Target: Plasmid stabilization protein, from bacteria.

Target sequence: MSNFRIFETDEFKKKLDKLSAKNRKLITSKLKDYVYPQLKENPFWGTNVKKLNEYDPDTWRYRMGKYRIFYSIGKEDDIIYILTIEARKDAYKKKG

Starting nanobody, numbered sequentially along the chain: QVQLVESGGGLVQPGGSLRLSCAASGRGKIPLAVNWVRQPPGKGLEWVSGILAPVGSTVYADSVEGRFTIIRDNDKKMVYLQMTSLKTEDTAVYYCAKDKNGGIGRGRGLDSEGQGTQVTVSS

Here is the predicted structure of the unmutated complex.
Amino acid sequence: MSNFRIFETDEFKKKLDKLSAKNRKLITSKLKDYVYPQLKENPFWGTNVKKLNEYDPDTWRYRMGKYRIFYSIGKEDDIIYILTIEARKDAYKKKG
Amino acid sequence: QVQLVESGGGLVQPGGSLRLSCAASGRGKIPLAVNWVRQPPGKGLEWVSGILAPVGSTVYADSVEGRFTIIRDNDKKMVYLQMTSLKTEDTAVYYCAKDKNGGIGRGRGLDSEGQGTQVTVSS
Repeated sequence: MSNFRIFETDEFKKKLDKLSAKNRKLITSKLKDYVYPQLKENPFWGTNVKKLNEYDPDTWRYRMGKYRIFYSIGKEDDIIYILTIEARKDAYKKKG
Repeated sequence: QVQLVESGGGLVQPGGSLRLSCAASGRGKIPLAVNWVRQPPGKGLEWVSGILAPVGSTVYADSVEGRFTIIRDNDKKMVYLQMTSLKTEDTAVYYCAKDKNGGIGRGRGLDSEGQGTQVTVSS
């Protein structure tokens, strides 16, 4: 039984709004149907999940096709904070 | 835990430029998110800008967008706030701060740990 809840941050929502309507609809559908159900069950490990050990607070990345989603987990509230989404090509442009 | 310490403030004239520094210290980790907040004289804290480390996403308050640039150097564990076209309204003590859950933006539970750095914009 899942104890985790999803919280989409303002930054994440702004990133979604900047995508084309087609891509935003596709991503939103995948999040609701596949990604969030998986994370609510176990956000710490599983298919497409990687813990990023270099950051404070603890951070995870979920790979969803050509996109990556970054999240943290609130220690006291069991909330998964969806921090941002990035296309893999955009990561090279913002290297810095 | 990562600690943040800011520096680089000073006196500048309106229209001038200044670069603030935020040094991250502590064992082994990079702050996931760094936010700049400021406290103008006699007022409360005001969020200015934020950067999220894994992707380099940046966000700015409307009052500084186009004039301020937040920059991260993970190798040096530094975050900078490059300020240009400074106005008297930018006069404040500036702090770099983090959110316990890695958030950026206003209204977060931001904690500053440094003493701040004074920026004074005056003719």

All structures and binding effects here were computed rather than measured, and would need confirming by experiment.

## Mutant 1: K100S

Incorporating K100S was predicted to leave affinity about the same. In the binder's CDR3, Lys100 had only grazed target Pro57 and Glu76, and serine still brushed Pro57, so there was apparently little to lose. The starting sequence remained the working design.

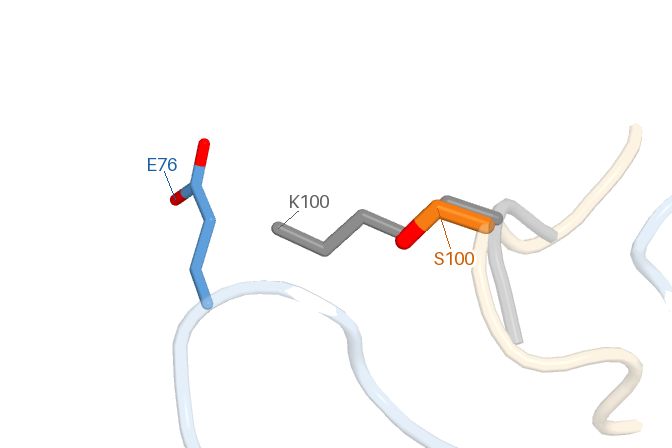
K100S near target Glu76, with the old side chain gray, the new one orange and target residues blue. Here and below, any dashes link polar atoms that lie close in one sampled model; some don't hold up in repeat predictions, and the text doesn't count them.

## Mutant 2: P54W

The predicted effect of P54W on binding, judged against the working design, was a reduction, and it was dropped. CDR2 Pro54 had rested against target Tyr55 and Phe70. Tryptophan kept both and reached target Thr59, while binder Ser57 gained a hydrogen bond to target Glu86. However, binder Val2 lost its hydrogen bond to target Asp56, and binder Ile30 and Leu32 lost packing, suggesting that the bulky ring displaced other parts of the interface.

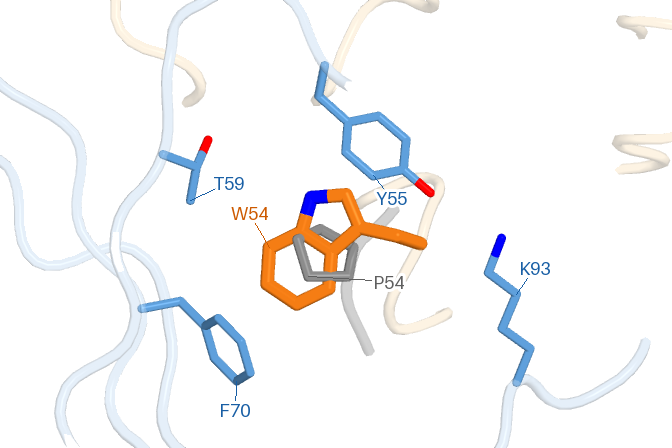
P54W with target Tyr55, Thr59 and Phe70.

## Mutant 3: V55T+N101L

V55T+N101L was evaluated next, and was predicted to bind about as tightly as the working design. In CDR2, threonine matched the similarly shaped valine's contacts with target Phe70, Thr84 and Glu86. In CDR3, leucine lay against target Tyr81 as asparagine had, and preserved the backbone hydrogen bond to target Ser72. The pair was not adopted.

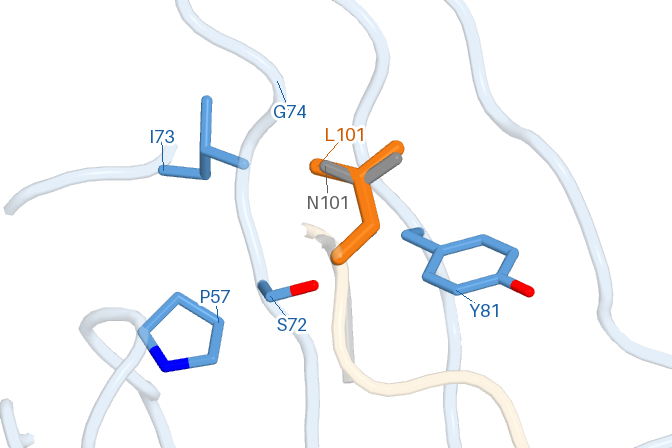
N101L with target Ser72, Gly74 and Tyr81.

## Mutant 4: S57D

When S57D was modeled, the complex was stabilized. CDR2 Ser57 had hydrogen-bonded to Glu11 and Lys15 on a target helix. Aspartate gave up the Glu11 bond, but packed against Lys15, formed a salt bridge with it and hydrogen-bonded to target Thr84. A short carboxylate probably suited this spot because it could pair with the lysine while accepting a bond from the nearby strand. S57D entered the working design.

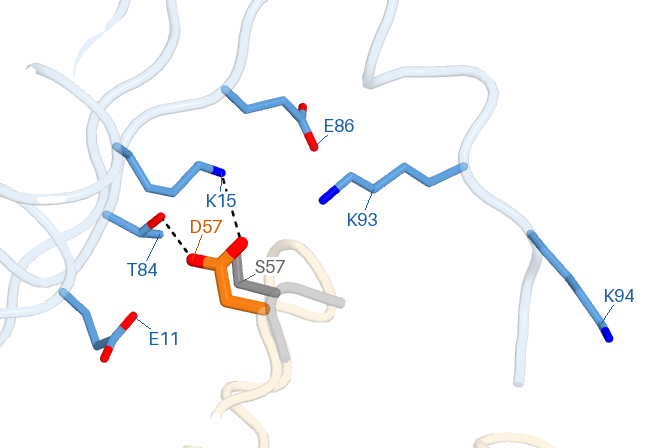
S57D with target Glu11, Lys15 and Thr84.

## Mutant 5: N101L

Incorporating N101L alone was not predicted to alter affinity appreciably. Leucine retained the backbone hydrogen bond to target Ser72 and the contact with Tyr81, and also reached target Gly74. That extra packing seemed to count for little, and the working design stayed as it was.

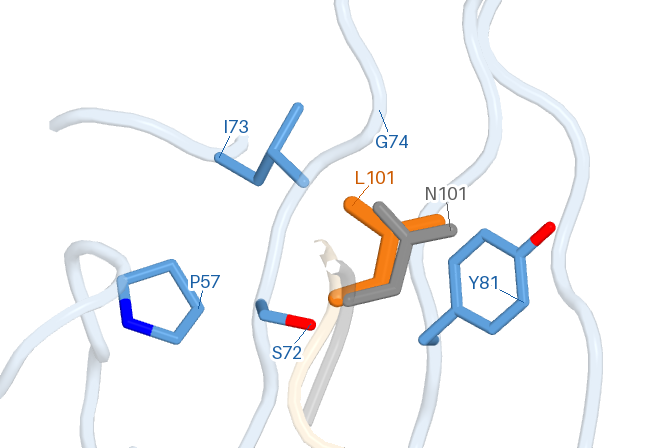
N101L beside target Ser72, Ile73, Gly74 and Tyr81.

## Mutant 6: G28K+K100F

The computed effect of G28K+K100F was a reduction in binding, and neither mutation was kept. Binder position 28 had no lasting contact as glycine or lysine. Binder Lys100 by now formed a salt bridge with target Glu76, whereas phenylalanine merely brushed target Pro57. Losing the charge pair was a plausible cause, although the mutations were not separated and K100S had been neutral before the bridge appeared.

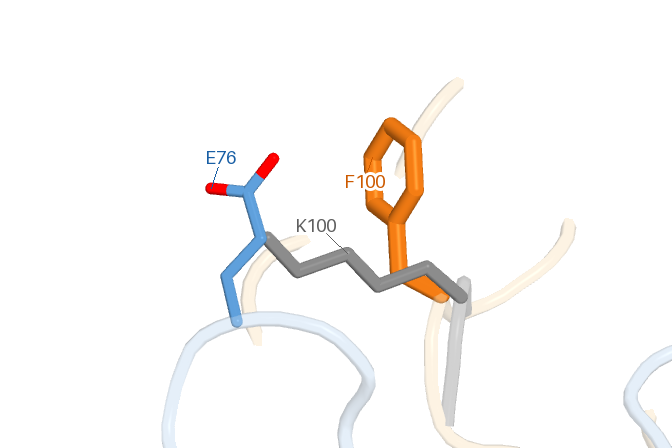
K100F near target Glu76.

## Mutant 7: A53M+N101L

A53M+N101L was evaluated, and the result was a tighter predicted binder than the working design. Leu101 again added target Gly74 to the asparagine's contacts. Binder Ala53 had packed against target Tyr55, but methionine only skimmed that ring, and binder Leu32 lost its packing there too. Since N101L alone had been neutral, the gain appeared to need Met53, by itself or with Leu101, though the contacts did not explain why. Both were carried forward.

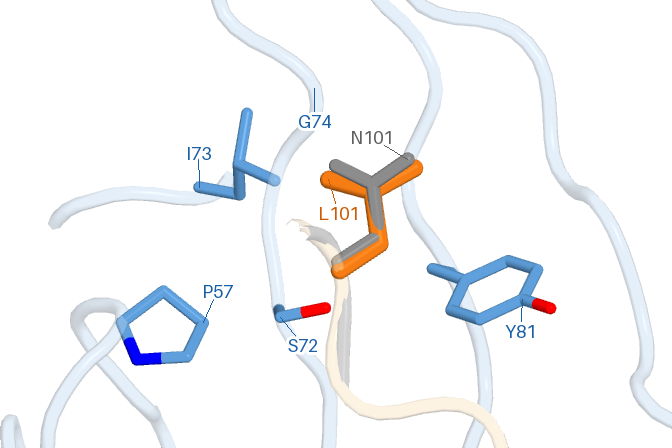
N101L among target Pro57, Ser72, Gly74 and Tyr81.

## Mutant 8: P54M+D57Y

When P54M+D57Y was modeled, the complex was greatly destabilized, and the pair was discarded. Methionine kept the proline's partners, target Tyr55 and Phe70, though CDR1 contacts shifted. Tyrosine still lay against target Glu11 and removed the aspartate's like-charge approach to it, but forfeited the salt bridge to target Lys15 and the hydrogen bond to Thr84. Those polar losses looked costly, but this mutant could not apportion the blame.

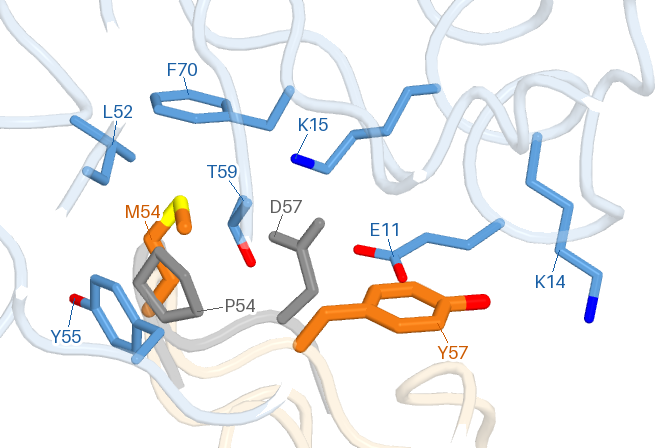
P54M+D57Y with target Glu11, Lys15, Tyr55 and Phe70.

## Mutant 9: P54R+V55K

Incorporating P54R+V55K was predicted to reduce affinity sharply, so the working design stood. Arginine kept the proline's packing, and added a hydrogen bond to target Tyr55 and a salt bridge to Glu86. Lysine held on to target Glu86 but lost the valine's contacts with Phe70 and Thr84, while binder Leu52 came away from target Leu83. Long, charged side chains seemed a poor trade for compact nonpolar ones on this partly aromatic surface.

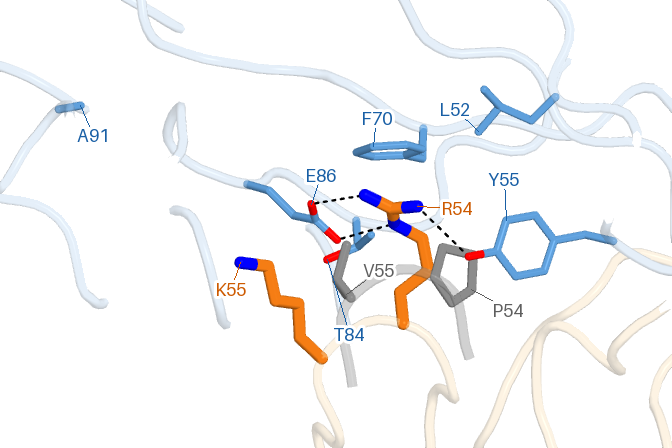
P54R+V55K with target Tyr55, Phe70, Thr84 and Glu86.

## Mutant 10: D57Y

The predicted effect of D57Y alone was a large reduction in binding, and it was rejected. Tyrosine again packed only against target Glu11, without the aspartate's links to target Lys15 and Thr84. This mutation was thus sufficient for a loss like that of mutant 8, probably because a bulky neutral ring could not replace the carboxylate.

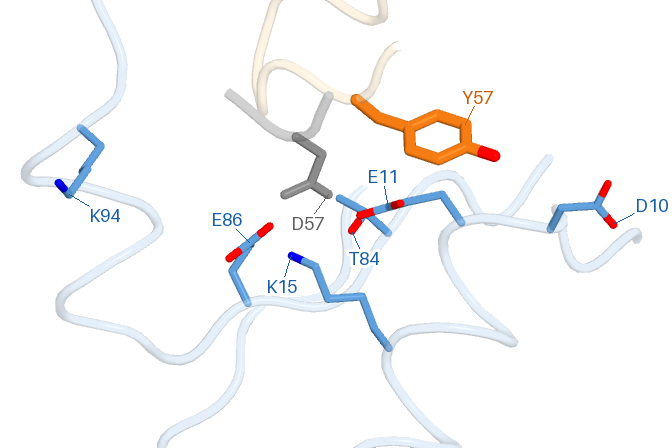
D57Y with target Glu11, Lys15 and Thr84.

## Mutant 11: L52M+D57Y

Next came L52M+D57Y, a far looser predicted binder than the working design. Binder Leu52 had covered target Leu83 and Thr84, whereas methionine kept only Thr84. Tyr57 now lay against target Lys15 and Glu86, still lacking the aspartate's polar bonds. Binder Arg106 gained a salt bridge to target Glu11 but also approached the like charge of target Lys14. L52M did not rescue D57Y, and both were set aside.

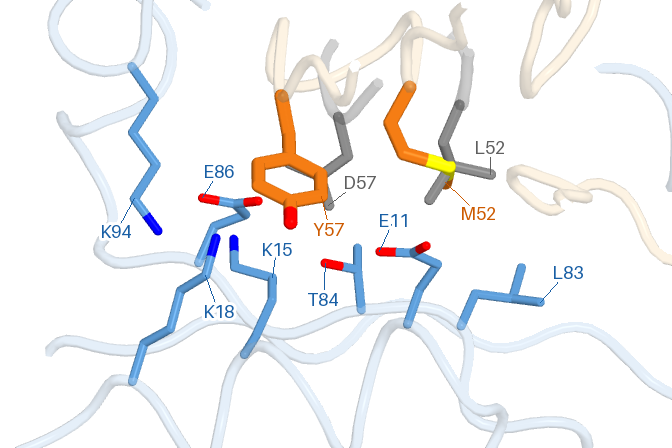
L52M+D57Y with target Lys15, Leu83, Thr84 and Glu86.

## Mutant 12: P54L+V55T

When P54L+V55T was modeled, the complex was destabilized, and the pair was dropped. Leucine added the target's own Leu52 to the proline's contacts, while threonine lost the valine's packing against target Thr84. Binder Lys29, Ile30 and Leu52 also shed packing. V55T had been tolerated in mutant 3, so suspicion fell on replacing the rigid proline, though that change was not isolated.

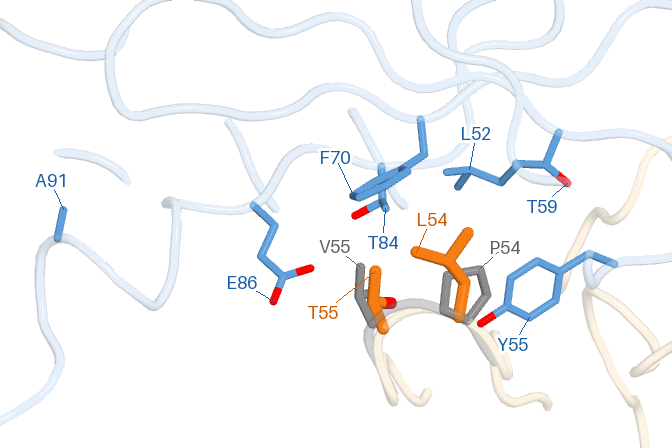
P54L+V55T with target Leu52, Tyr55, Phe70 and Thr84.

## Mutant 13: K29Q+D57E

Incorporating K29Q+D57E was predicted to reduce affinity, and neither was retained. In CDR1, glutamine kept the lysine's contacts with target Asn53 and Asp56, adding packing against target Glu54 and Tyr55 and a hydrogen bond to the Tyr55 backbone. Glutamate preserved the bonds to target Lys15 and Thr84 but left Glu11. The contacts offered no clear explanation. Removing a positive charge beside an acidic loop or lengthening the side chain at binder position 57 might have mattered.

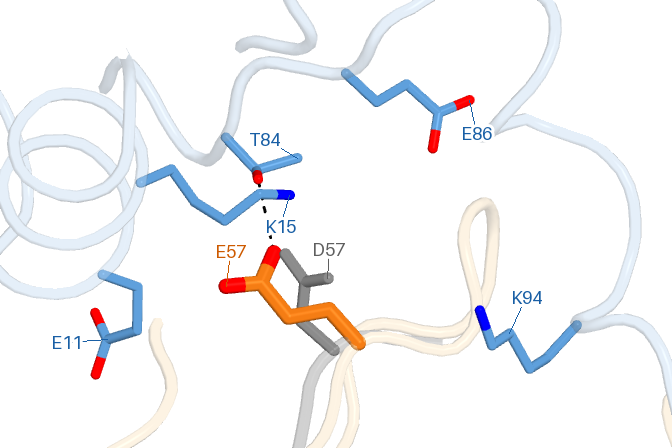
D57E with target Glu11, Lys15 and Thr84.

## Mutant 14: P31I+L52V

Judged against the working design, P31I+L52V brought a steep reduction in computed binding, and it was discarded. Valine, shorter than leucine, no longer reached target Leu83 and Thr84. Binder Pro31 had lightly touched target Tyr55 and Asp56, and isoleucine grazed only Asp56, while binder Val2 lost its hold on that aspartate. Either lost CDR2 packing or a reshaped CDR1 could have been responsible.

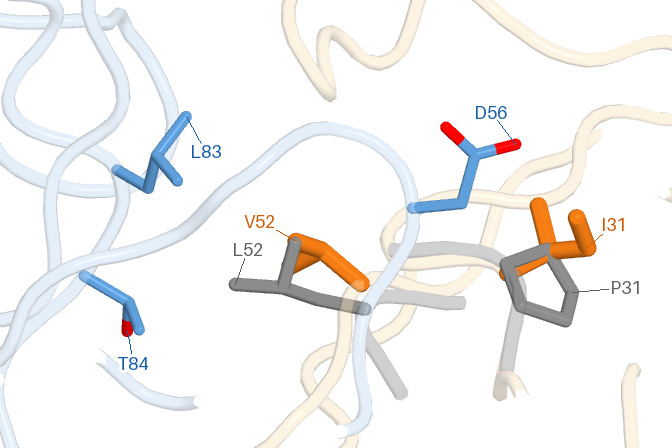
P31I+L52V with target Asp56, Leu83 and Thr84.

## Mutant 15: I30V+P54L

I30V+P54L was evaluated, and was predicted to bind more loosely than the working design. Valine kept the backbone hydrogen bonds to target Glu54 and Asp56 and the contact with Tyr55, but lost the isoleucine's packing against Glu54. Leu54 added target Thr59 to the proline's partners. Extra contact at this position had again accompanied a loss, though either mutation could have contributed. Neither was kept.

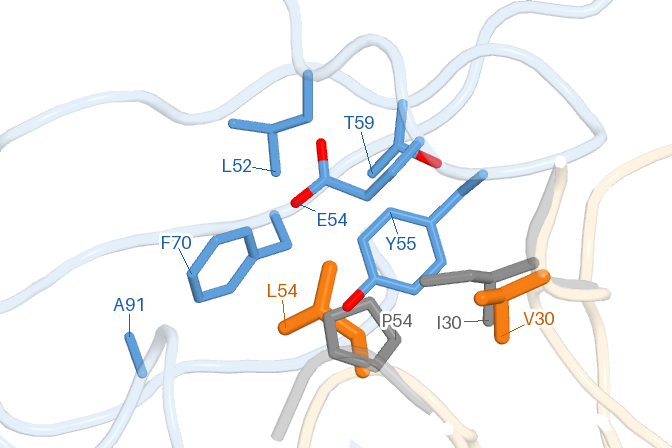
I30V+P54L with target Glu54, Tyr55, Thr59 and Phe70.

## Mutant 16: I30F

When I30F was modeled, the complex was strongly destabilized, so Ile30 stayed. The backbone bonds to target Glu54 and Asp56 survived, but phenylalanine lost the isoleucine's packing against target Glu54 and Tyr55. Binder Val2 let go of target Asp56, and binder Lys29 rearranged to form a salt bridge with target Asp58. The ring probably could not fit where the branched aliphatic chain had sat.

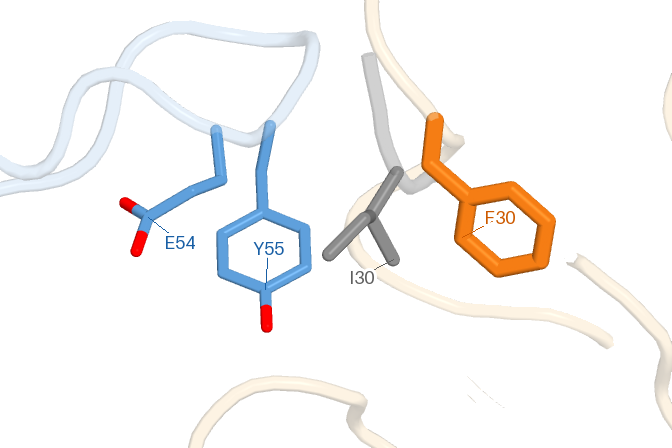
I30F with target Glu54 and Tyr55.

## Mutant 17: A33S+G103L

Incorporating A33S+G103L was predicted to boost affinity, and both joined the working design. Binder position 33 made no persistent contact before or after. CDR3 Gly103 had made none either, but leucine packed against target Tyr81. Binder Lys29 gained packing against target Glu54, while Leu101 slipped off target Gly74. Added nonpolar cover for Tyr81 was the likeliest explanation, although an indirect contribution from Ser33 could not be excluded.

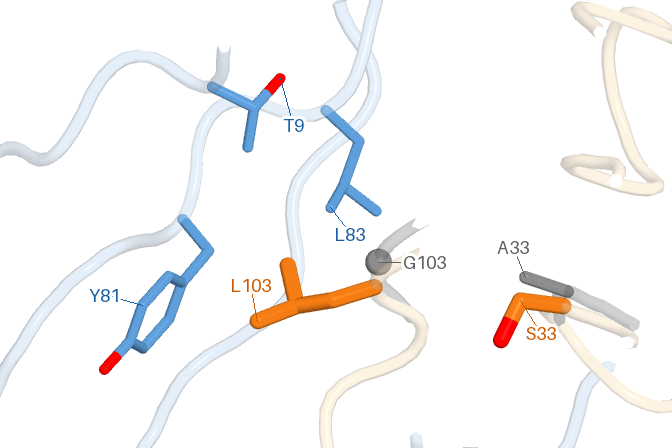
A33S+G103L with target Thr9, Tyr81 and Leu83.

## Final design

Mutant 17 was the best overall. It carried A33S+A53M+S57D+N101L+G103L and was predicted to bind far better than the starting nanobody, with a confidently modeled interface.

Final sequence: QVQLVESGGGLVQPGGSLRLSCAASGRGKIPLSVNWVRQPPGKGLEWVSGILMPVGDTVYADSVEGRFTIIRDNDKKMVYLQMTSLKTEDTAVYYCAKDKLGLIGRGRGLDSEGQGTQVTVSS

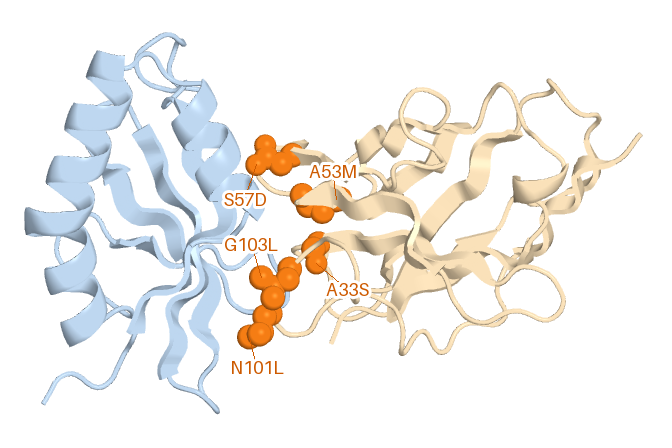
The final complex, with the target pale blue, the binder pale orange and the side chains changed from the start as orange spheres.

## What the predictions favored

Along the target's Glu54 to Pro57 loop, the predictions favored backbone hydrogen bonds from binder Val2, Ile30 and Leu32, with a branched aliphatic side chain, preferably isoleucine, at position 30. In CDR2 they favored nonpolar residues of modest size: Leu52 against target Leu83 and Thr84, and Pro54 and Val55 around target Phe70. Binder position 57 did best with a short acid linking target Lys15 and Thr84.

In CDR3, the favored design placed Leu101 and Leu103 against target Tyr81, and paired Lys98 and Lys100 with target Asp56 and Glu76, respectively. Binder Met53 and Ser33 accompanied gains without an evident contact role.

The models argued against aromatic rings at binder positions 30, 54 and 57. More tentatively, since these changes came in pairs, they disfavored shortening binder Leu52 or putting positive charges at positions 54 and 55. Every mutant that replaced binder Pro54 lost predicted affinity, even when the new side chain touched more of the target, so added contacts were best sought where they left the existing fit largely intact.